# Shaping a nanobody against a Yersinia UV protection and mutation protein

The target is the UV protection and mutation protein from Yersinia. Its site combines stretches of strand with neighboring loops, where hydrophobic side chains and prolines lie among charged residues.

Target sequence: MSAFGNAAQDYIEKRIDINEHCIVHPAATFFMTAEGESLIEAGIHHGALLVIDRSLPAKHGDIVVATIGGEFSIKRLYLRPTPRLEALNAGTPALILCEGDEDLVIFGVITFCINKLR

Starting nanobody sequence: QVQLQESGGGLVQPGGSLRLSCAASGFIIKTIYESWVRQAPGEGREWVSGIEGDTGGTDYADSVKGRFTIARDNVKNTLYLLMDSLKSDDTAVYYCAKLVTILVNGVLYSKQSWGQGTQVTVSS

Predicted complex (target, then binder):
């Protein structure tokens, strides 16, 4: 009896299926690839795969995909002390929701980031 | 679509009180944040007070602390601003603003909605 054959079977049974892990709500899940280094402060590197769940209401501290003037942008939502969207890089001013920005819509919540390390 | 309508503004003497109301229409899945924002003539918008939807936590601008109270009536789905000890500096158009989640064609969207505003004038 080969012990190697049983080890391969045990390994397969213990594997994480990335689709099952990252796709909690399949009908509401979207993907995008991060470009550049503008998101580095959130640990999101160029080429990272981002998992977006559109079934989640945004909460304080979430990283969200928002549309601002019809263009997608990735921001962190804070509700305290007032609602604002902060860039994920240094030096970019926050977008203050209570100051009346038009055409601001939160598209979805980023739930996972998969960085490619090679 | 969510529509917000403010009411309760008017002319009041210094030291007086007003209660502003904001009624919401439309189907809201979840309220993330509710606030009152004011705009004095010739100035930008100034956040006055807010309620966070998940925690119920309230906060106030320093200029109104101790004088204004924000409250929500969940039965009537109405946001209130109780304004006491009013000063001439409180003269402004007061807006209701809500960050809400709505359902559009089976997909959730979160967006900021604004009312049309109600005028508050404090004059001696």
């Amino acid at each position: 009896m080969s012990a190697f054959g049983n080890a391969a079977q045990d390994y397969i049974e213990k594997r994480i299926d990335i689709n099952e892990h990252c796709i909690v709500h399949p009908a509401a899940t979207f993907f995008m690839t991060a470009e550049g280094e503008s998101l580095i402060e959130a640990g999101i590197h160029h080429g990272a795969l981002l998992v977006i769940d559109r079934s989640l209401p945004a909460k304080h501290g979430d990283i969200v995909v928002a549309t601002i003037g019809g263009e997608f942008s990735i921001k962190r939502l804070y509700l305290r002390p007032t609602p604002r969207l902060e860039a994920l890089n240094a030096g970019t001013p926050a977008l203050i929701l209570c100051e009346g920005d038009e055409d601001l819509v939160i598209f979805g919540v980023i739930t996972f980031c998969i960085n490619k390390l090679r | 679509q969510v529509q917000l309508q403010e009411s309760g503004g008017g002319l009041v003497q210094p030291g007086g009180s007003l209660r502003l109301s904001c009624a919401a229409s439309g189907f809201i899945i979840k309220t993330i944040y509710e606030s009152w924002v004011r705009q004095a003539p010739g100035e930008g918008r100034e956040w006055v007070s807010g309620i966070e939807g998940d925690t119920g936590g309230t906060d106030y601008a320093d200029s109104v602390k101790g004088r204004f109270t924000i409250a929500r009536d969940n039965v009537k789905n109405t946001l209130y601003l109780l304004m006491d000890s009013l000063k001439s500096d409180d003269t402004a158009v007061y807006y209701c603003a809500k960050l809400v989640t709505i359902l559009v064609n089976g997909v959730l969207y979160s967006k900021q909605s604004w009312g049309q505003g109600t005028q508050v004038t404090v004059s001696s």

All structures and binding effects described here come from computation, not measurement. Numbering is sequential along each chain and follows no antibody scheme. Substitutions are always in the binder, and each variant is compared with its parent, the best design so far.

## CDR3 and the target's Arg54

What happens when CDR3, the third binding loop, takes V107H and K111R together?

Prediction: The variant ranks higher and becomes the parent. The binder's Val107 only grazes target Arg54, whereas His107 packs against it, perhaps because a flat ring offers more surface. Binder position 111 stays marginal, near target Leu104. Farther away, the binder's Glu52, Thr58 and Asp59 gain contacts with target Arg80. Neither substitution can be credited alone.

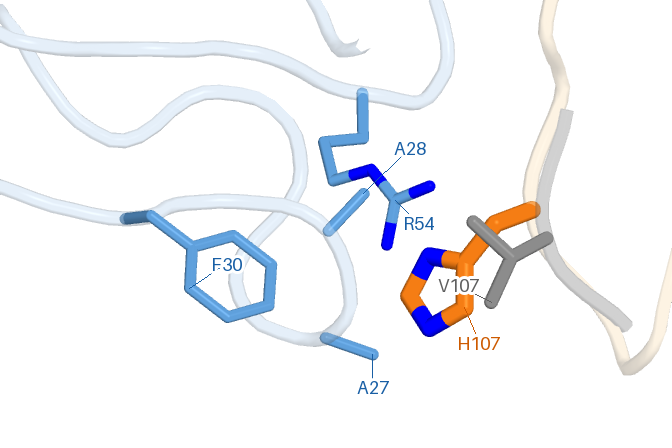
V107H, with the old side chain in gray, the new one in orange, and target Ala27, Ala28, Phe30 and Arg54 in blue. Only one of the repeated predictions is pictured each time, with dashes for its possible hydrogen bonds; the text counts only contacts that most of the models share.

## The target's loops around Leu79 and Ser55

How does Y33S, a small polar residue in place of an aromatic one, fare in CDR1?

Prediction: It ranks far lower. The binder's Tyr33 rests against target Leu79 and Pro83 and hydrogen bonds to the backbone of Pro81. The serine variant yields no reliable bound structure. Serine keeps a hydroxyl but probably lacks the reach and surface for these contacts.

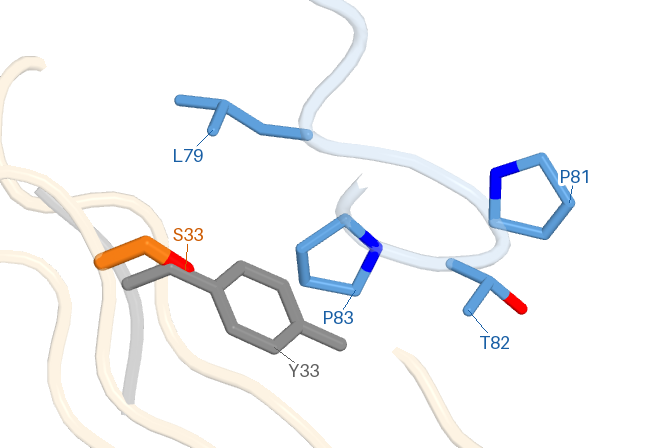
Y33S beside target Leu79, Pro81, Thr82 and Pro83.

What does a negative charge do in CDR3, with L108D?

Prediction: It is expected to hurt badly. The binder's Leu108 lies against target Ser55, and with aspartate the nanobody cannot be placed with confidence. A plausible cause is the cost of stripping water from a charge that has no partner.

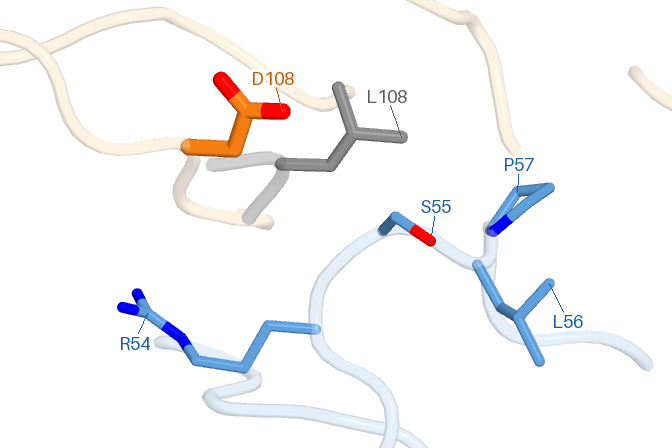
L108D beside target Arg54, Ser55, Leu56 and Pro57.

What follows from E52D, which shortens a CDR2 side chain but keeps its charge?

Prediction: The variant comes out behind. The binder's Glu52 packs against target Leu79 and Arg80, while Asp52 keeps only Arg80. Binder His107 also loses its packing with target Arg54. Glutamate's extra methylene seems to supply useful reach.

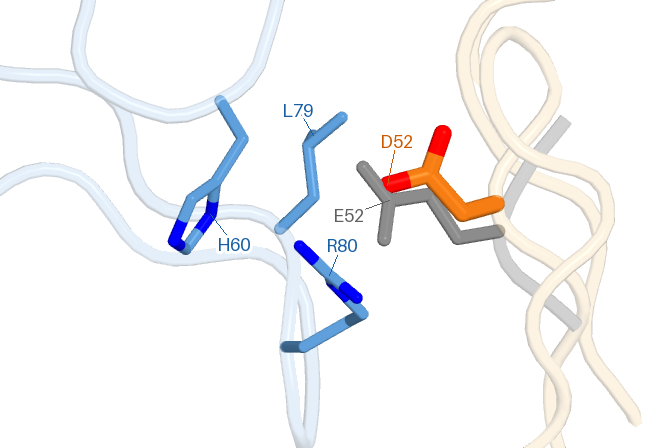
E52D beside target His60, Leu79 and Arg80.

How does the longer acid fare in CDR3, with L108E?

Prediction: It is computed to be strongly unfavorable. The parent's leucine contacts target Ser55, but this variant has no dependable binding arrangement. Both acids fare alike, suggesting that the trouble is added charge or lost hydrophobic surface more than length.

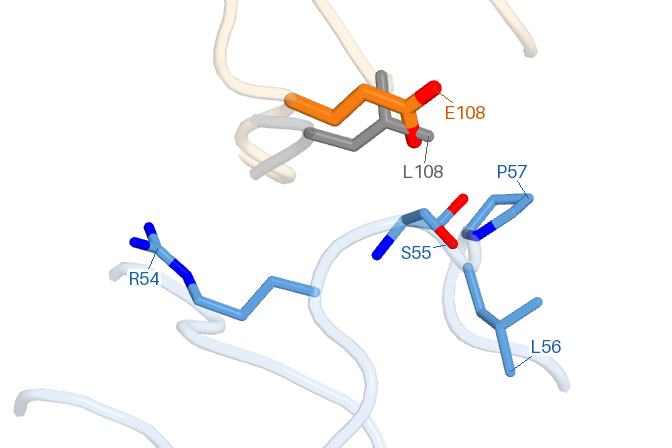
L108E, laid onto the parent's pose, beside target Arg54, Ser55, Leu56 and Pro57.

What if Y33F keeps the CDR1 ring and removes only its hydroxyl?

Prediction: Modelled affinity falls sharply. The binder's Phe33 still meets target Leu79 and Pro83 but cannot hydrogen bond to Pro81. Binder Thr58 and Asp59 lose their bonds to target Arg80, and binder Leu99 leaves target Leu97, although binder Arg45 and Gln112 gain contacts with target Glu99 and Leu97, respectively. The hydroxyl may help seat this parent on the loop.

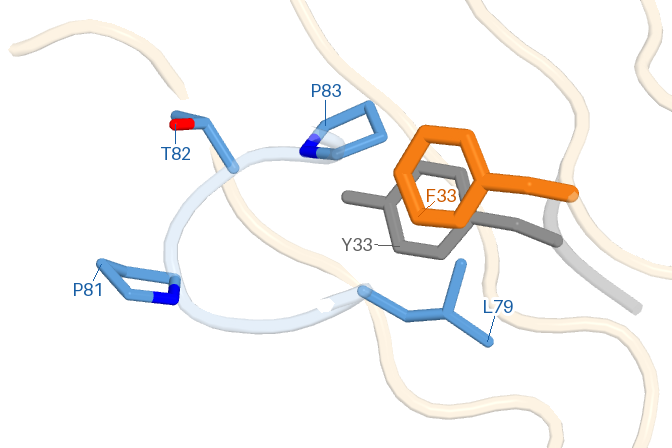
Y33F beside target Leu79, Pro81, Thr82 and Pro83.

What comes of combining K30R and Y33N in CDR1 with G57L in CDR2?

Prediction: The variant ranks far lower, with no trustworthy pose. In the parent, Lys30 leans on target Pro57 and Gly57 just brushes target Arg80. Losing the binder's Tyr33 ring is a likely contributor, given Y33S, but the effects are not separated.

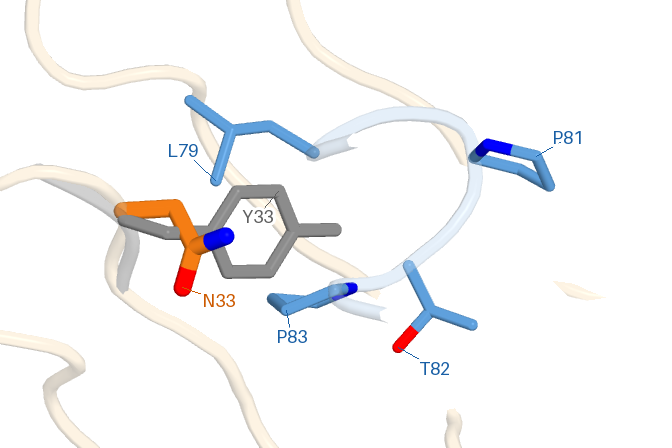
Y33N, laid onto the parent's pose, beside target Leu79, Pro81 and Pro83.

How do the larger side chains of Y33W, E52W and T58Q suit CDR1 and CDR2?

Prediction: Together they are expected to hurt greatly. The original residues all engage the target loop from Leu79 to Pro83, and no convincing complex emerges with their replacements. Two tryptophans may crowd this loop, though that remains an inference.

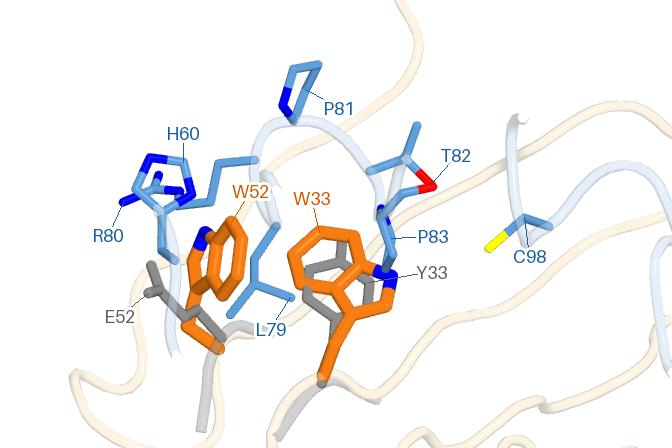
E52W and Y33W, laid onto the parent's pose, beside target His60, Leu79, Arg80 and Pro83.

What happens when E52T and D59W replace two CDR2 acids?

Prediction: The variant comes out far behind, and its placement is uncertain. The parent's Glu52 packs against target Leu79 and Arg80, while its Asp59 forms a salt bridge with Arg80 and touches target Pro81. Removing both negative charges plausibly leaves a poor match for the arginine, and tryptophan's bulk may add to the problem.

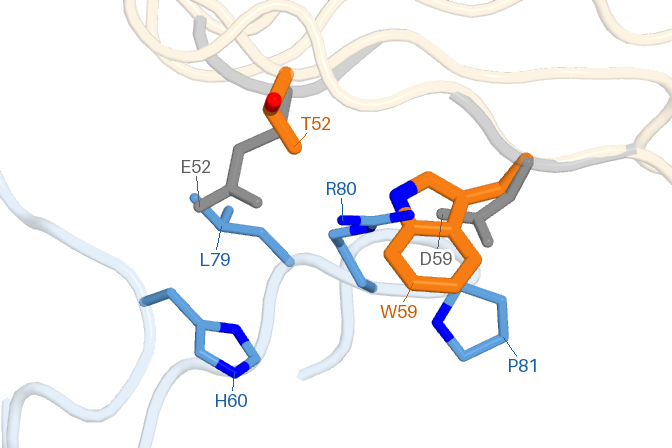
E52T and D59W, laid onto the parent's pose, beside target Leu79, Arg80 and Pro81.

## CDR3 along the target's Leu97, Val105 and Arg54

What is the effect of I28T in CDR1 with N105D and Q112I in CDR3?

Prediction: The set is computed to be favorable, and all three substitutions carry forward. The binder's Gln112 only skims target Leu97, Cys98 and Leu104, whereas Ile112 packs against Leu97, a natural hydrophobic pairing. Binder positions 28 and 105 make no lasting contact before or after, so Ile112 is the most visible explanation, though it is not isolated.

The binder's framework Trp47 also shifts from target Pro81 and Cys98 to Pro83 and Glu99. Binder Tyr33 loses its hydrogen bond to target Pro81, so that bond alone may not explain the Y33F result.

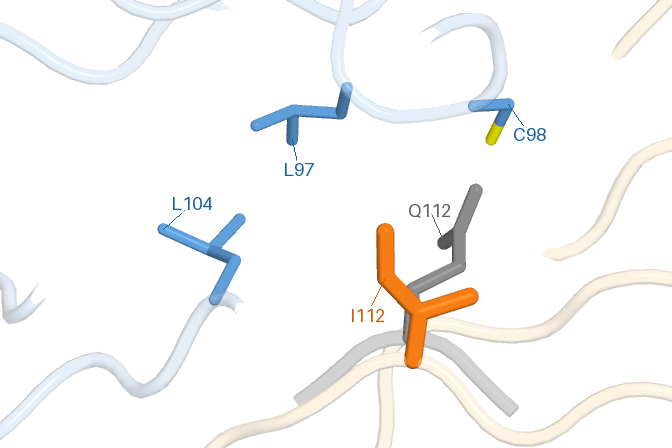
Q112I beside target Leu97, Cys98 and Leu104.

How does Y109E, trading a CDR3 ring for an acid, change the ranking?

Prediction: Computed affinity rises, and this variant becomes the parent. The binder's Tyr109 hydrogen bonds to target Arg54. Glu109 forms a salt bridge instead, while keeping the packing against target Arg54 and Val105, so complementary charge is the likely benefit. Binder His107 also gains a hydrogen bond to the backbone of target Ala27 and packing with Ala28, and binder Arg111 settles against target Val105.

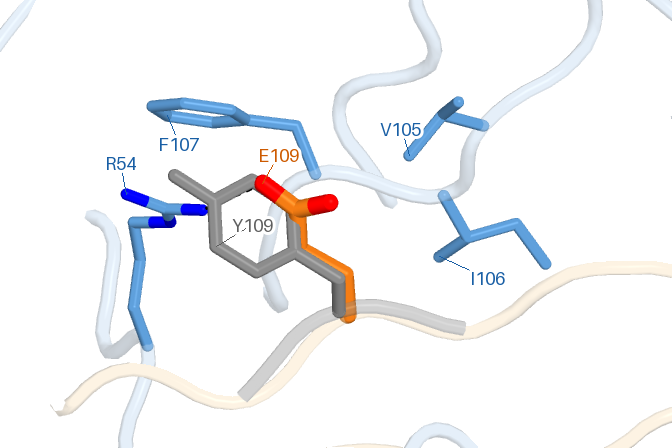
Y109E beside target Arg54, Val105, Ile106 and Phe107.

What does a nonpolar ring do nearby in CDR3, with H107F?

Prediction: The variant ranks about level, and the parent stays. Like histidine, the binder's Phe107 packs against target Ala28, Phe30 and Arg54, but it lacks the hydrogen bond to Ala27. That bond may add little, or hydrophobic contact may make up for it.

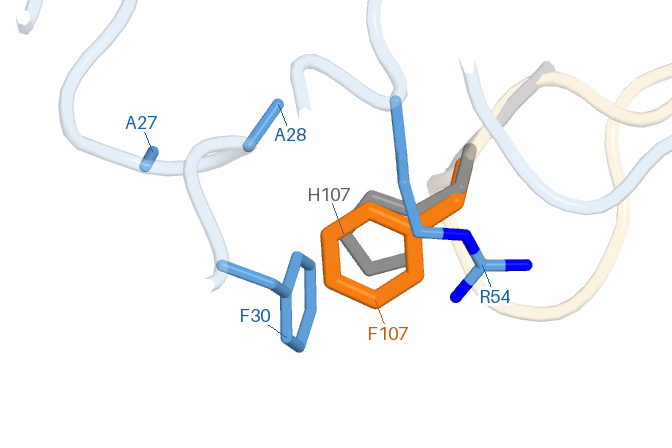
H107F beside target Ala27, Ala28, Phe30 and Arg54.

## The target's Arg80 loop and Ile106 strand

What happens when Y33W in CDR1 accompanies T58I and D59E in CDR2?

Prediction: The variant ranks lower. The binder's Trp33 preserves packing with target Leu79 and Pro83. However, its Ile58 loses the backbone hydrogen bond to target Arg80, and its Glu59 gives up the salt bridge, retaining only target Pro81. Binder Trp47 regains target Cys98, while binder Thr101 leaves target Pro57. The looser hold on Arg80 could explain the decline, but no substitution is isolated.

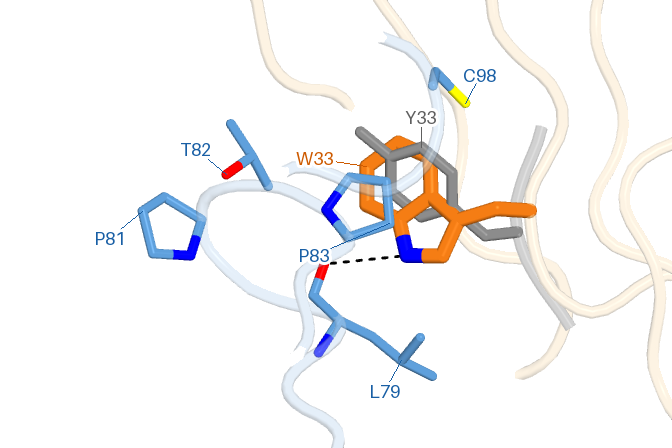
Y33W beside target Leu79, Pro81, Pro83 and Cys98.

What does L99A do at the base of CDR3?

Prediction: Expected affinity falls steeply. In this parent, Leu99 sits against target Ile106, and the alanine variant has no well-defined bound position. A lone methyl group probably cannot fill the hydrophobic space that leucine occupies.

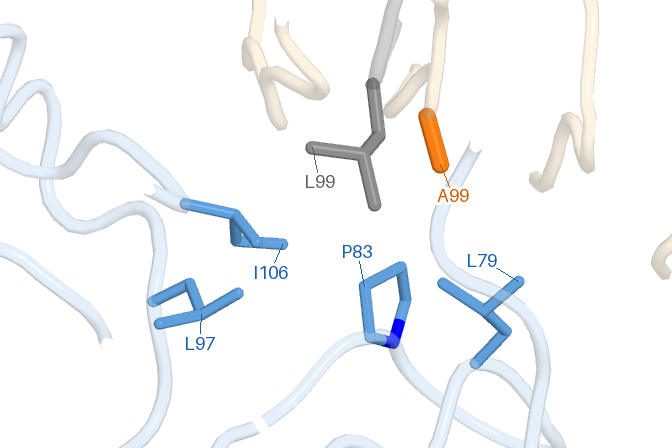
L99A beside target Leu79, Pro83, Leu97 and Ile106.

How do G57Q in CDR2 and R111Y in CDR3 fare together?

Prediction: They are computed to be roughly neutral and are not kept. Where glycine hardly reaches target Arg80, the binder's Gln57 packs against it and forms a hydrogen bond, but binder Thr58 and Asp59 lose their Arg80 contacts. Binder Tyr111 gives up arginine's packing with target Val105 and only grazes Leu104, while binder Trp47 gains a hydrogen bond to target Thr82. Gains and losses appear to cancel.

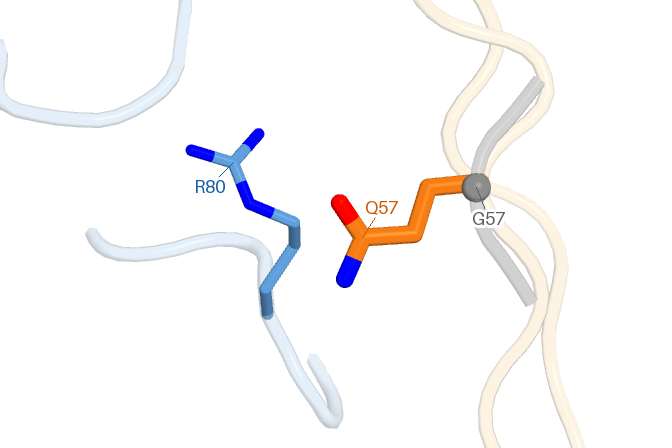
G57Q beside target Arg80.

What results from pairing Y33S in CDR1 with E109I in CDR3?

Prediction: The variant comes out far behind. The binder's Ser33 scarcely reaches target Leu79 and Pro83, and its Ile109 keeps target Val105 but loses Arg54, salt bridge included. Binder Thr58, Asp59 and Arg111 also shed contacts. Y33S alone is very costly in an earlier parent, so the share due to E109I is unclear.

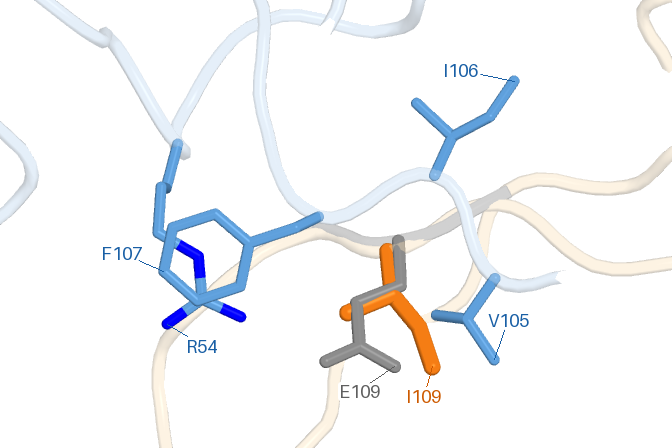
E109I beside target Arg54, Val105, Ile106 and Phe107.

What if H107L replaces the CDR3 histidine with a branched aliphatic side chain?

Prediction: Modelled affinity is essentially unchanged, and histidine stays. The binder's Leu107 loses the hydrogen bond to target Ala27 but still covers Ala28, Phe30 and Arg54. Together with H107F, this suggests that covering the patch matters more than having a ring or a polar group.

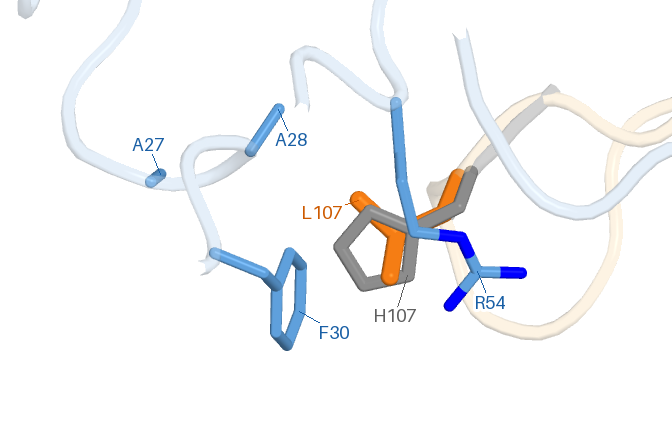
H107L beside target Ala27, Ala28, Phe30 and Arg54.

How does the binder respond to I32V in CDR1 with L99M and S110N in CDR3?

Prediction: The combination is expected to hurt severely, and no credible complex is found. The parent's Ile32 contacts target Leu79, and its Leu99 and Ser110 pack against target Ile106, with Ser110 adding a hydrogen bond between the backbones. Each substitution is chemically mild, so altered shape may be responsible, but the contacts cannot show which matters.

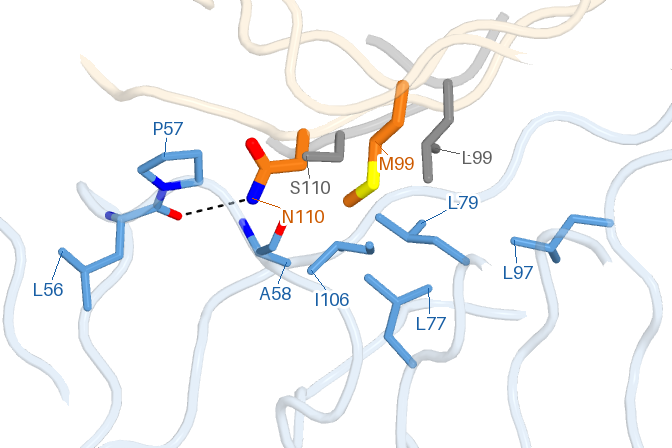
S110N and L99M beside target Leu56, Pro57, Leu79, Leu97 and Ile106.

## The whole interface

The best design carries I28T, N105D, V107H, Y109E, K111R and Q112I. It ranks far higher than the start, and its interface is predicted with confidence.

Final sequence: QVQLQESGGGLVQPGGSLRLSCAASGFTIKTIYESWVRQAPGEGREWVSGIEGDTGGTDYADSVKGRFTIARDNVKNTLYLLMDSLKSDDTAVYYCAKLVTILVDGHLESRISWGQGTQVTVSS

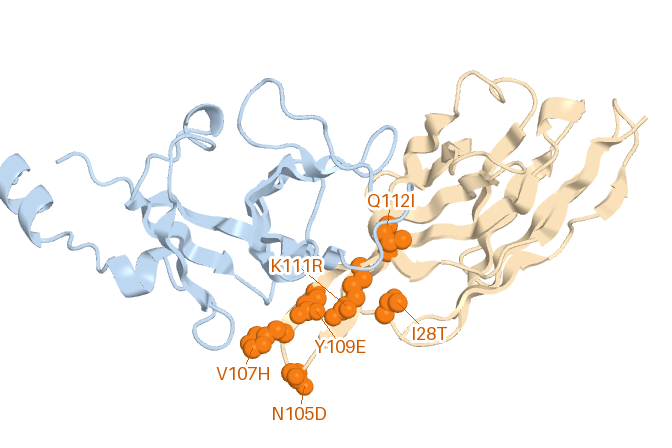
The final complex, with the target in pale blue, the binder in pale orange and the side chains that differ from the start as orange spheres.

At the target's loop from Leu79 to Pro83, the predictions favor tyrosine at binder position 33, glutamate over aspartate at 52, and polar partners for target Arg80. The binder's Asp59 and the backbone of its Thr58 supply those partners, although a variant using Gln57 ranks similarly.

In CDR3, they favor leucine at binder positions 99 and 108, against target Ile106 and the Ser55 loop, and glutamate at 109, opposite target Arg54. Binder position 107 accepts histidine, phenylalanine or leucine. The best design also sets its Ile112 against target Leu97 and pairs the backbone of its Ser110 with target Ile106, though neither position is tested alone.

The predictions argue against shrinking the binder's Tyr33 or removing its hydroxyl, trimming its Leu99, putting an acid at 108, or replacing Glu52 and Asp59 together with uncharged residues. Negative charge appears most useful where a target arginine can meet it, with the hydrophobic packing around it kept intact.